Side-chain replacements in a minibinder against a Thalassobaculum DUF4174 domain-containing protein

Target sequence: MNRRKILTLAGAGLVALAARPAQAGLLDKYRWKRRLLLVFAPVKPHPNLVVQRQRLKDAAAGLKEREVTIIEVVQDSVFVDGKLAIELNAKNLRKEFDTTIVEFNVVLIGKDGGEKLRRDEAVQVEELFKTIDAMPMRQQEMRQRGQKT

Starting minibinder, 84 residues: SIVEAIRRAVKEAFKTDNPKKEIEKYVEKRLKELRASLKRAGLDTPAEVRLAEEMMLTILSTFYTPRSKKERRRKAKKGGGKKR

Computed backbone of the complex, before any changes:
Amino acid sequence: MNRRKILTLAGAGLVALAARPAQAGLLDKYRWKRRLLLVFAPVKPHPNLVVQRQRLKDAAAGLKEREVTIIEVVQDSVFVDGKLAIELNAKNLRKEFDTTIVEFNVVLIGKDGGEKLRRDEAVQVEELFKTIDAMPMRQQEMRQRGQKT
Amino acid sequence: SIVEAIRRAVKEAFKTDNPKKEIEKYVEKRLKELRASLKRAGLDTPAEVRLAEEMMLTILSTFYTPRSKKERRRKAKKGGGKKR
């Protein structure tokens, strides 16, 4: 076996590593620091995505106060707070969160990495905030800030 | 028709133990066929491929809906009530 066959096997092994929890591993940098709102859509003009994006834009201050990072998975692309994230793989994120390229889903992940909410249509920001504000870590954060907002 | 073929593939996927896996497999097949057709036609720049895939995914996602999941859940809840 020559060196090109060895590199091909290493390339195949690398693809396998990229296809498994490496995406969850990349999201591990948010653990204990950020809440994640994952928005999965098949295509950019999907009606639920359009509605969800507008609702999130209208509530940007409240999302920022709650330390929410928005991760959008649209077709083959991933965006983190609206910025293209080439390092994240759309297919791997869909596998990790039990969805498909033909589905719309919204998934809220707490700072502990736990799934707190999942919907198959656009979610009202008030429901997101109610869910977040009920979390023990959020209540502790509000106490530590002296209830400043 | 293409619509009937898609509808049939979604219906058949929901008869299996893992409908999501079967849907993903079907979508990959359709996108692979699309890419091959674009290449044969000389219409395979990255922008052309992305646009064509967006159009195909729009069609496919229309026939894979929460209603398909809801229909499966409704059938399970009824316990085959239409066969009474």

The site consisted mainly of target loops, including Pro42, Val43 and Pro45, Gln75, and the stretch from Asp98 to Glu103. Binder helix 2 lay along target Asp98, Thr100 and Ile101, with salt bridges to Lys91 and Glu103. Binder helix 3 ran from target Pro45, Val43 and Gln75 to Val102 and Glu103. Every structure and outcome here was predicted by computation, and none was measured.

1. Glu54Ile + Leu60Ile was favored over the starting design. On binder helix 3, Ile54 rested against target Val43 and Pro45 as glutamate had, while Ile60 packed against target Val102, which leucine had only grazed. Binder Ile23 also reached target Thr100 and Val102, and binder Glu53 hydrogen-bonded to target Gln75, although binder Lys20 lost its bond to the target Asp98 backbone. Better nonpolar packing was a plausible cause, but neither replacement could be credited alone. This candidate became the current lead.

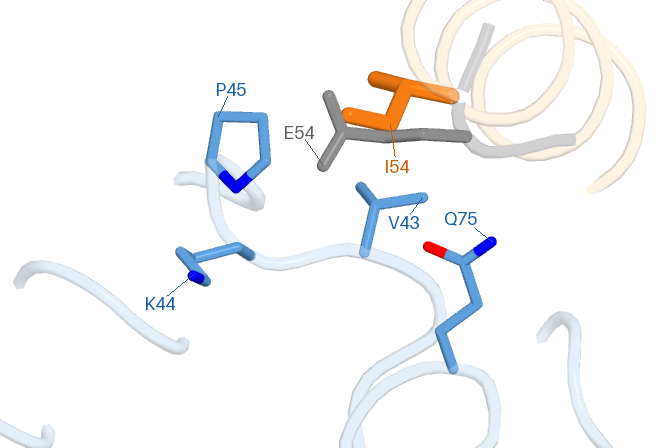
Glu54Ile beside target Val43, Pro45 and Gln75, with the old side chain gray, the new one orange and target residues blue. Dashes in these pictures mark polar contacts in a single prediction; a bond that most other predictions lack is treated as absent in the text.

2. Lys20Ile + Glu28Val ranked far lower than the current lead, and no reliable complex was predicted. Both replacements removed a salt bridge from helix 2: Lys20 had paired with target Glu103 while lying against Asp98 and Thr100, and Glu28 with target Lys91. Short, nonpolar side chains could supply neither pairing, though which loss mattered was unresolved.

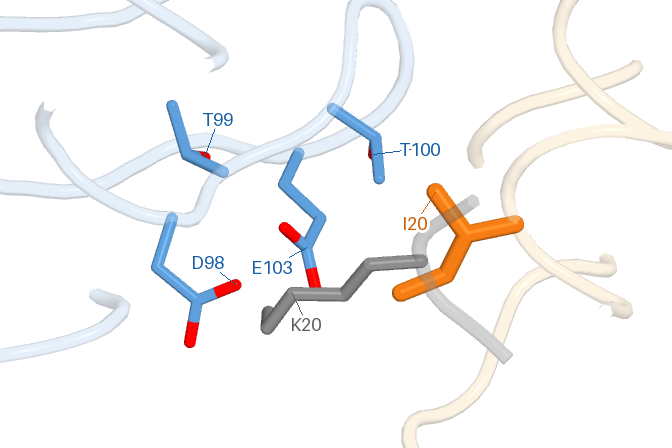
Lys20Ile near target Asp98, Thr100 and Glu103.

3. Val27Ala was disfavored by the calculation. Valine on helix 2 had packed against target Ile101, whereas alanine only brushed Ile101 and Val102. This hydrophobic patch apparently needed more than a methyl group to cover it, and valine was retained.

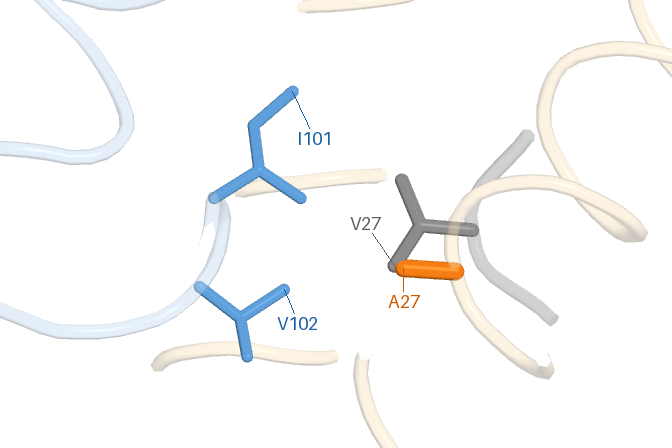
Val27Ala facing target Ile101 and Val102.

4. The calculation strongly disfavored Ile23Trp + Ile54Phe and could not place the binder with confidence. Ile23 on helix 2 had contacted target Thr100 and Val102, and Ile54 on helix 3 target Val43 and Pro45. Both sites stayed hydrophobic, which suggested that at least one could not accommodate a large, rigid ring.

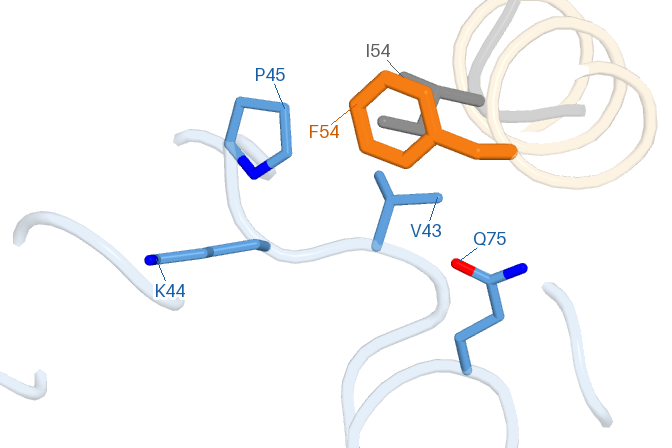
Ile54Phe beside target Val43, Pro45 and Gln75.

5. Lys20Tyr + Glu24Ile + Ser61Glu ranked much lower, with no dependable binding mode. Binder Lys20 gave up the charge that paired with target Glu103, and an isoleucine side chain could not reproduce the hydrogen bond from binder Glu24 to the target Ile101 backbone. On helix 3, glutamate put a charge where serine had fitted against target Pro42 and Val102. Any of these could have been responsible.

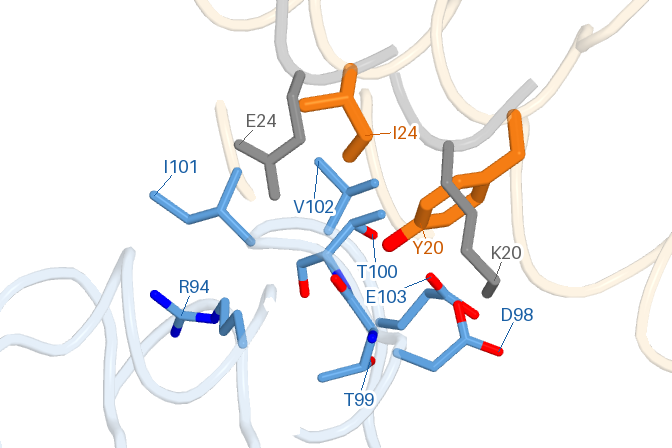
Glu24Ile and Lys20Tyr laid onto the earlier design's pose, near target Asp98, Thr100, Ile101 and Glu103.

6. Arg50Asn + Thr58Trp left the ranking essentially unchanged. On helix 3, Asn50 formed a hydrogen bond to target Gln75, where arginine had made no lasting contact, but binder Glu53 lost its own bond to that residue. Trp58 lay against target Pro45 and Pro47, whereas threonine had only skimmed Val43. Aromatic rings often pack well on proline, yet the added contact brought no net gain and the pair was not kept.

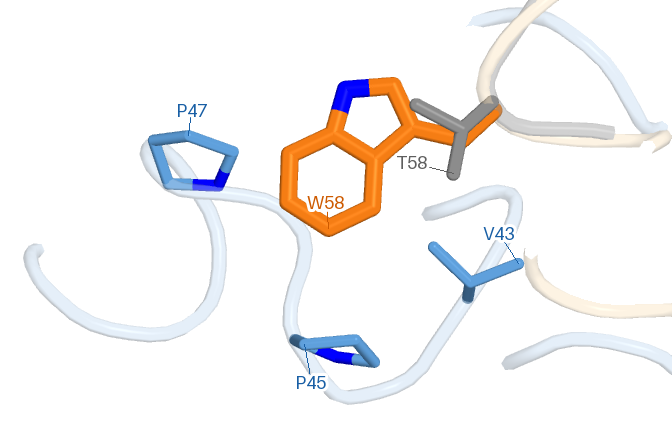
Thr58Trp beside target Val43, Pro45 and Pro47.

7. Ser61Lys was heavily disfavored and yielded no trustworthy complex. Serine on helix 3 had sat against target Pro42 and Val102. Because this replacement was made alone, it showed that the position mattered; most likely a long, charged side chain could not fit into that close, nonpolar space.

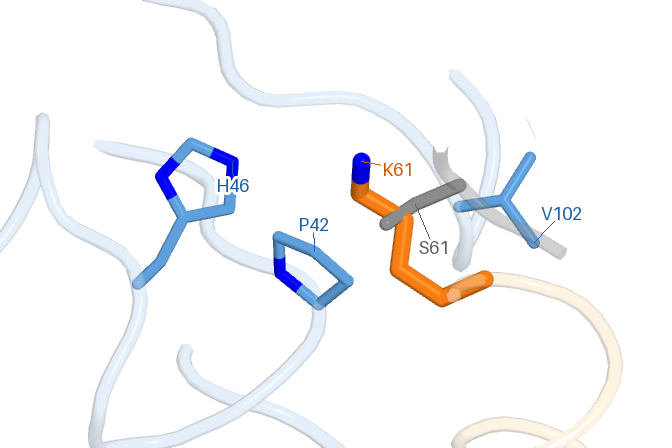
Ser61Lys near target Pro42, His46 and Val102.

8. For Lys20Arg + Thr58Ile, the ranking was far lower. Binder Arg20 kept the salt bridge to target Glu103, added one to Asp98, hydrogen-bonded to the Asp98 backbone and extended its packing to Thr99. Binder Ile58 made firmer contact with target Val43 than threonine had. These seemingly favorable contacts did not explain the result.

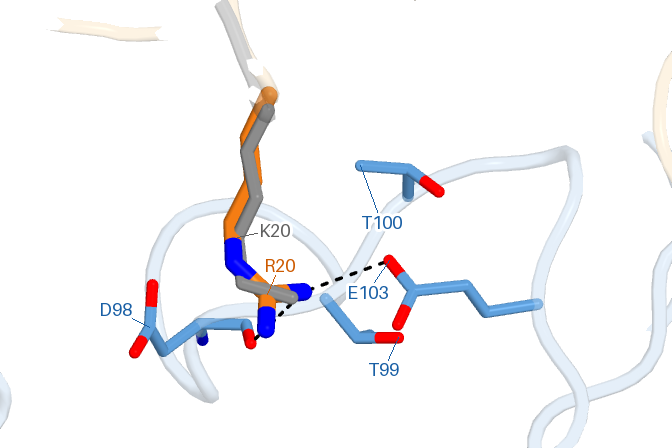
Lys20Arg among target Asp98, Thr99, Thr100 and Glu103.

9. Lys20Asp + Ile23Val + Leu57Lys was strongly disfavored, and its position on the target was uncertain. Binder Asp20 reversed the charge facing acidic target Asp98 and Glu103, while Val23 offered less surface to target Thr100 and Val102. On helix 3, Lys57 introduced a charge where leucine had packed among target Val43, Gln75 and Ile101. Repulsion and poorer hydrophobic packing may both have contributed.

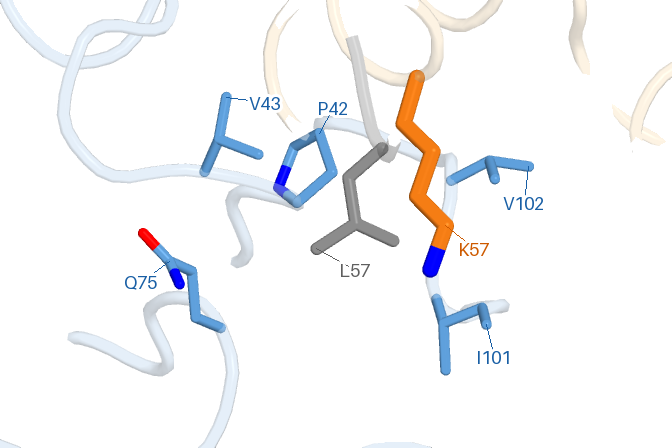
Leu57Lys near target Val43, Gln75 and Ile101.

10. Lys20His + Ile23Ala + Arg50Met ranked well below the current lead and gave no credible complex. Histidine, shorter and mostly neutral, was a poor substitute for the binder lysine paired with target Glu103. Alanine removed most of the side chain that had touched target Thr100 and Val102. Binder Arg50 had no persistent target contact, making the two helix 2 replacements the likelier causes.

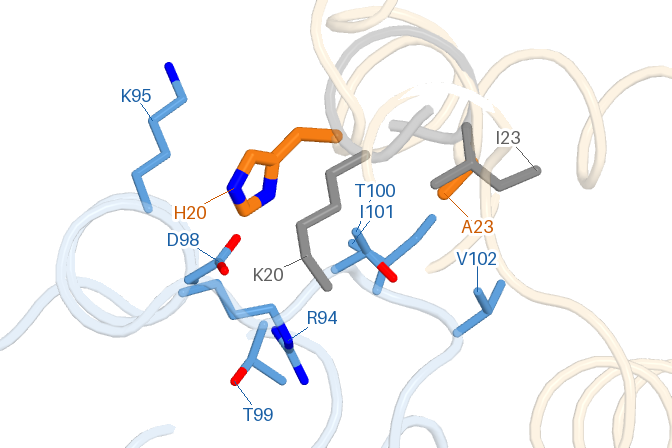
Lys20His and Ile23Ala near target Asp98, Thr100 and Val102.

11. Glu24Asp ranked higher. The shorter acid on helix 2 kept the hydrogen bond to the target Ile101 backbone and the contact with Thr100, although it no longer packed against Ile101. Binder Lys20 gained a salt bridge and a backbone hydrogen bond with target Asp98, and binder Ser61 bonded to the target Val102 backbone. Removing one methylene may have let both helices settle better against the loop. This candidate became the current lead.

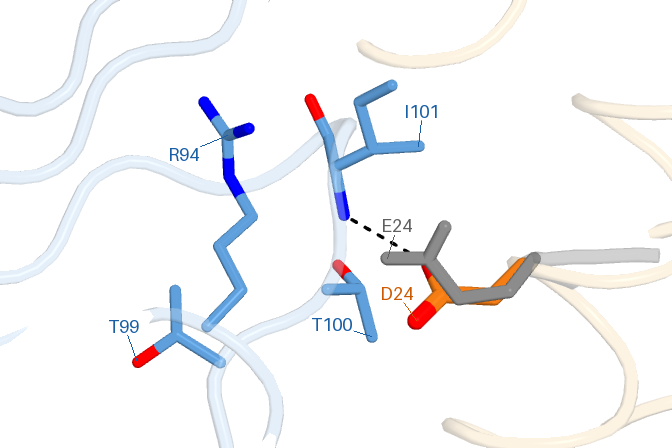
Glu24Asp beside target Thr99, Thr100 and Ile101.

12. The calculation placed Lys20Leu + Ile23Met + Thr65Ser far lower and found no convincing docked arrangement. Leucine removed a positive charge from the vicinity of target Arg118, but also the means to pair with target Asp98 and Glu103, probably the greater effect. Binder Ile23 had packed against target Val102 and binder Thr65 had just touched it; the effects of replacing them could not be separated.

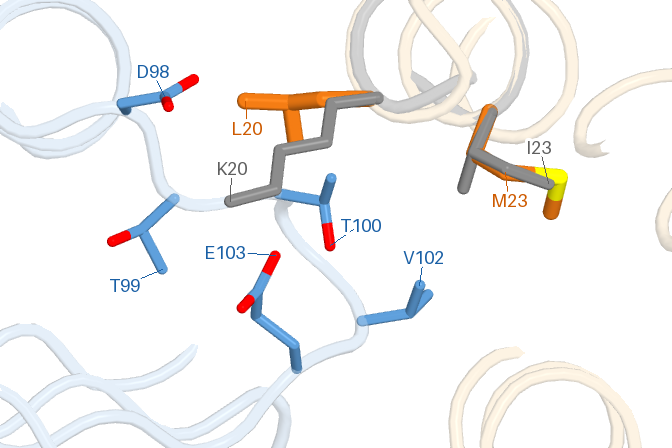
Lys20Leu and Ile23Met laid onto the earlier design's pose, near target Asp98, Thr100, Val102 and Glu103.

13. Asp17Pro + Thr45Ser was disfavored by a wide margin. Both positions lay in binder loops and had no stable target contact before or after. Binder Lys69 nevertheless lost its salt bridges to target Asp120 and Glu121. An indirect effect on the fold, perhaps through proline's restricted backbone, was possible, but the contacts did not establish a cause.

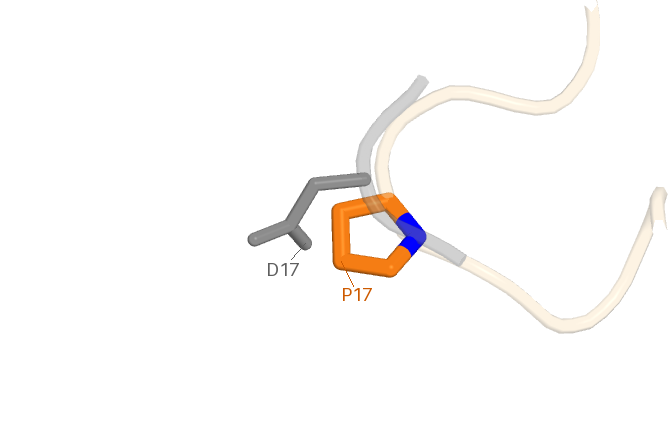
Asp17Pro, with no target residue close enough to be drawn.

14. Arg67Gln ranked about level with the current lead. Neither side chain at this helix 3 position engaged the target consistently, so its charge appeared dispensable. Binder Tyr64 gained a contact with target Thr100 without evident benefit, and the replacement was not carried forward.

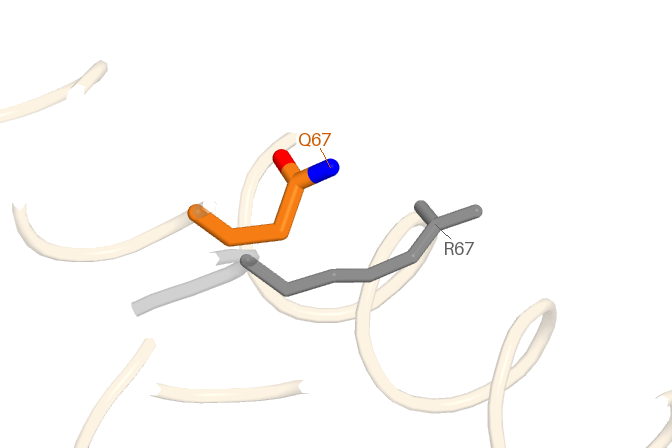
Arg67Gln, with no target residue near enough to be shown.

15. Glu28Leu + Ala52Gly + Ser68Lys was favored by the calculation. On helix 2, Leu28 traded the salt bridge with target Lys91 for packing against Ile101. On helix 3, Lys68 paired with target Glu103 and Asp120, where serine had made no steady contact; position 52 remained off the interface. Binder Asp24, Val27 and Tyr64 gained contacts with target Ile101, Val102 and Thr100, respectively, while binder Lys69 lost its bridge to target Asp120. Hydrophobic coverage and charge pairing were both plausible contributors. All three replacements entered the current lead.

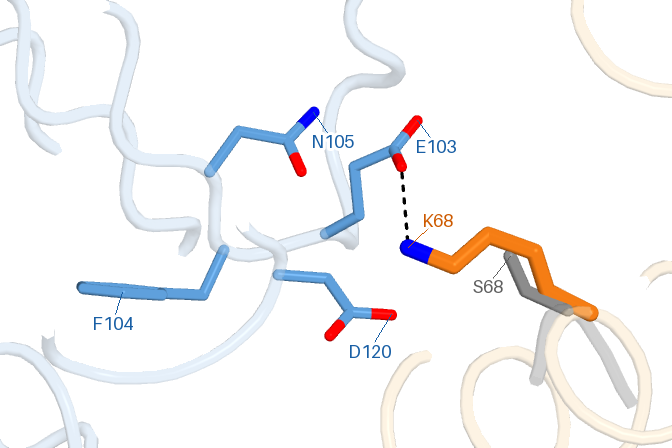
Ser68Lys near target Glu103, Asn105 and Asp120.

16. Lys20Tyr + Asp24Trp + Leu57Thr ranked far lower, and no complex could be modelled confidently. Bulky aromatics replaced binder Lys20, which had paired with target Asp98, and binder Asp24, which had bonded to the target Ile101 backbone. Threonine offered less nonpolar surface than binder Leu57 to target Val43 and Gln75. Crowding, lost polar contacts or thinner packing could each have accounted for the drop.

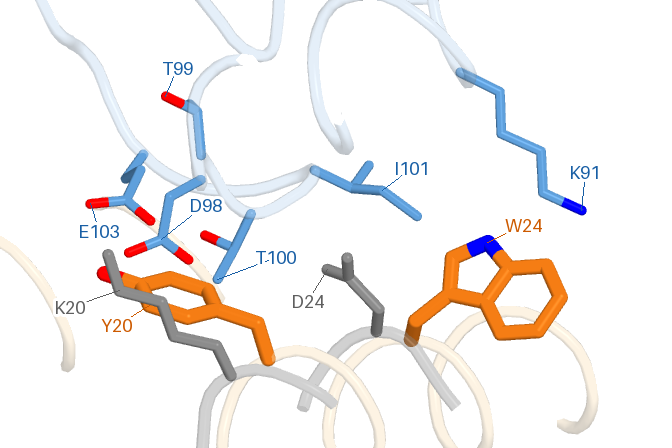
Asp24Trp and Lys20Tyr laid onto the earlier design's pose, near target Asp98, Thr100 and Ile101.

17. The calculation sharply disfavored Glu53Lys + Leu57His + Arg72Leu, leaving the binding mode unresolved. Along helix 3, Glu53 had hydrogen-bonded to target Gln75, Leu57 had packed against target Val43 and Gln75, and Arg72 had paired with target Asp120. A reversed charge, a polar ring and a neutral side chain probably disturbed both ends of the helix's contact surface.

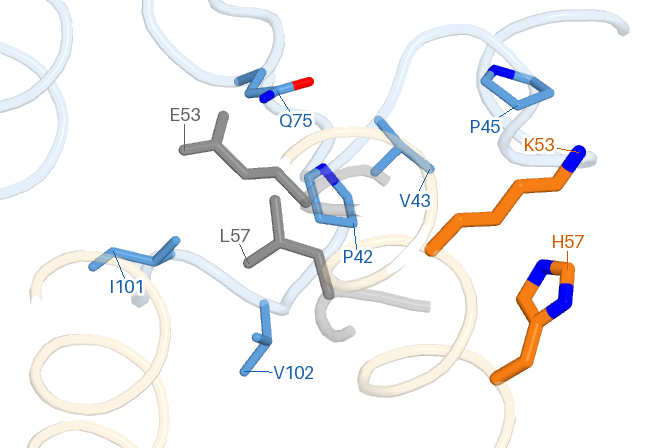
Leu57His and Glu53Lys laid onto the earlier design's pose, near target Val43, Pro45 and Gln75.

18. Leu57Glu + Ser61Asn + Lys68Glu fell far down the ranking, without a well-defined complex. Binder Glu57 put a charge in the position beside target Val43, and Asn61 enlarged the small residue bonded to the target Val102 backbone. Binder Glu68 would have faced target Glu103 and Asp120 with like charge, presumably turning attraction into repulsion.

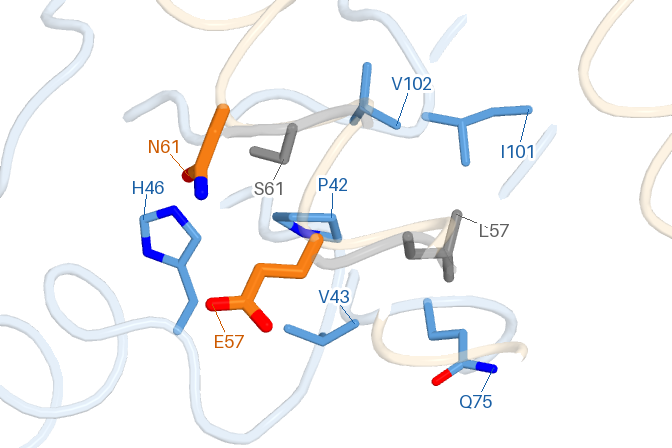
Leu57Glu and Ser61Asn laid onto the earlier design's pose, near target Pro42, Val43, Gln75 and Val102.

19. Glu53Ala + Ser61Arg + Arg72Tyr was also strongly disfavored, with no reliable placement on the target. The binder lost the groups that had bonded to target Gln75 and paired with target Asp120. Arginine at binder position 61, beside target Val102, may have been enough to cause the drop, given the result with lysine alone.

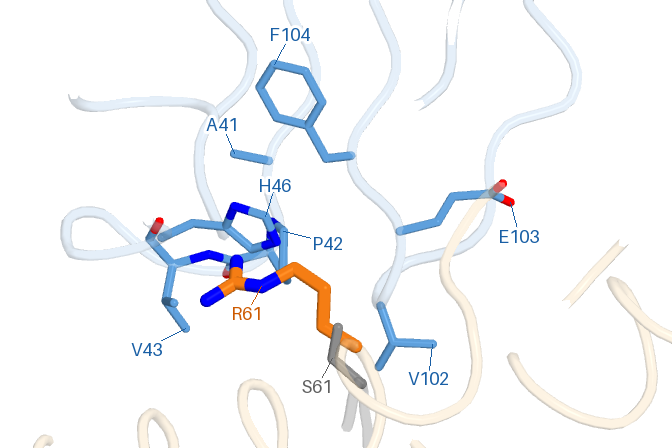
Ser61Arg laid onto the earlier design's pose, near target Pro42, His46 and Val102.

The best design was candidate 15, carrying Glu24Asp + Glu28Leu + Ala52Gly + Glu54Ile + Leu60Ile + Ser68Lys. It ranked far higher than the starting design, and its interface was predicted with confidence.

Final sequence: SIVEAIRRAVKEAFKTDNPKKEIDKYVLKRLKELRASLKRAGLDTPAEVRLGEIMMLTIISTFYTPRKKKERRRKAKKGGGKKR

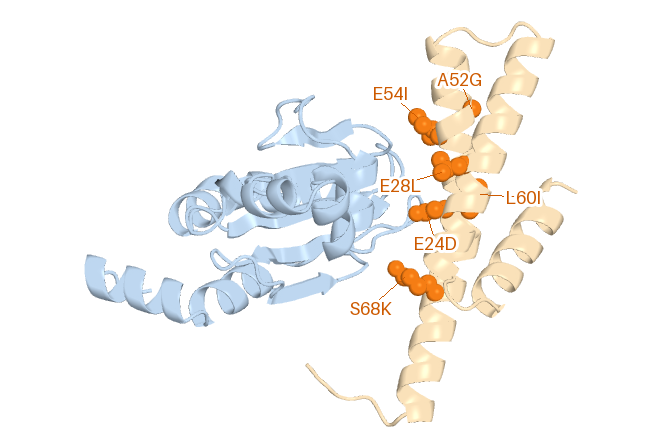
The whole final complex, with the target pale blue, the binder pale orange and side chains that differ from the start shown as orange spheres.

The predictions favored aliphatic coverage of the target's hydrophobic loops: binder Ile23 on target Thr100, Val27 and Leu28 on Ile101, Ile60 on Val102, and Ile54 and Leu57 on Val43. Binder Tyr64 spanned target Thr100, Val102 and Glu103, but was never varied. Short polar side chains suited the exposed target backbone, with binder Asp24 bonding to Ile101 and binder Ser61 to Val102, while binder Glu53 engaged target Gln75. Positive charges complemented the acidic edge, pairing binder Lys20 with target Asp98, Lys68 with Glu103 and Asp120, Lys69 with Glu121, and Arg72 with Asp120.

The clearest changes to avoid, each tested alone, were shrinking binder Val27 to alanine and placing lysine at position 61. Every candidate that enlarged Ser61, replaced Lys20 (even with arginine), altered Ile23 or made Leu57 polar was also strongly disfavored, although apart from Ser61Lys these replacements always came in combination. Overall, the predictions favored close-fitting side chains of matching chemistry, and additional contacts did not by themselves ensure a higher rank.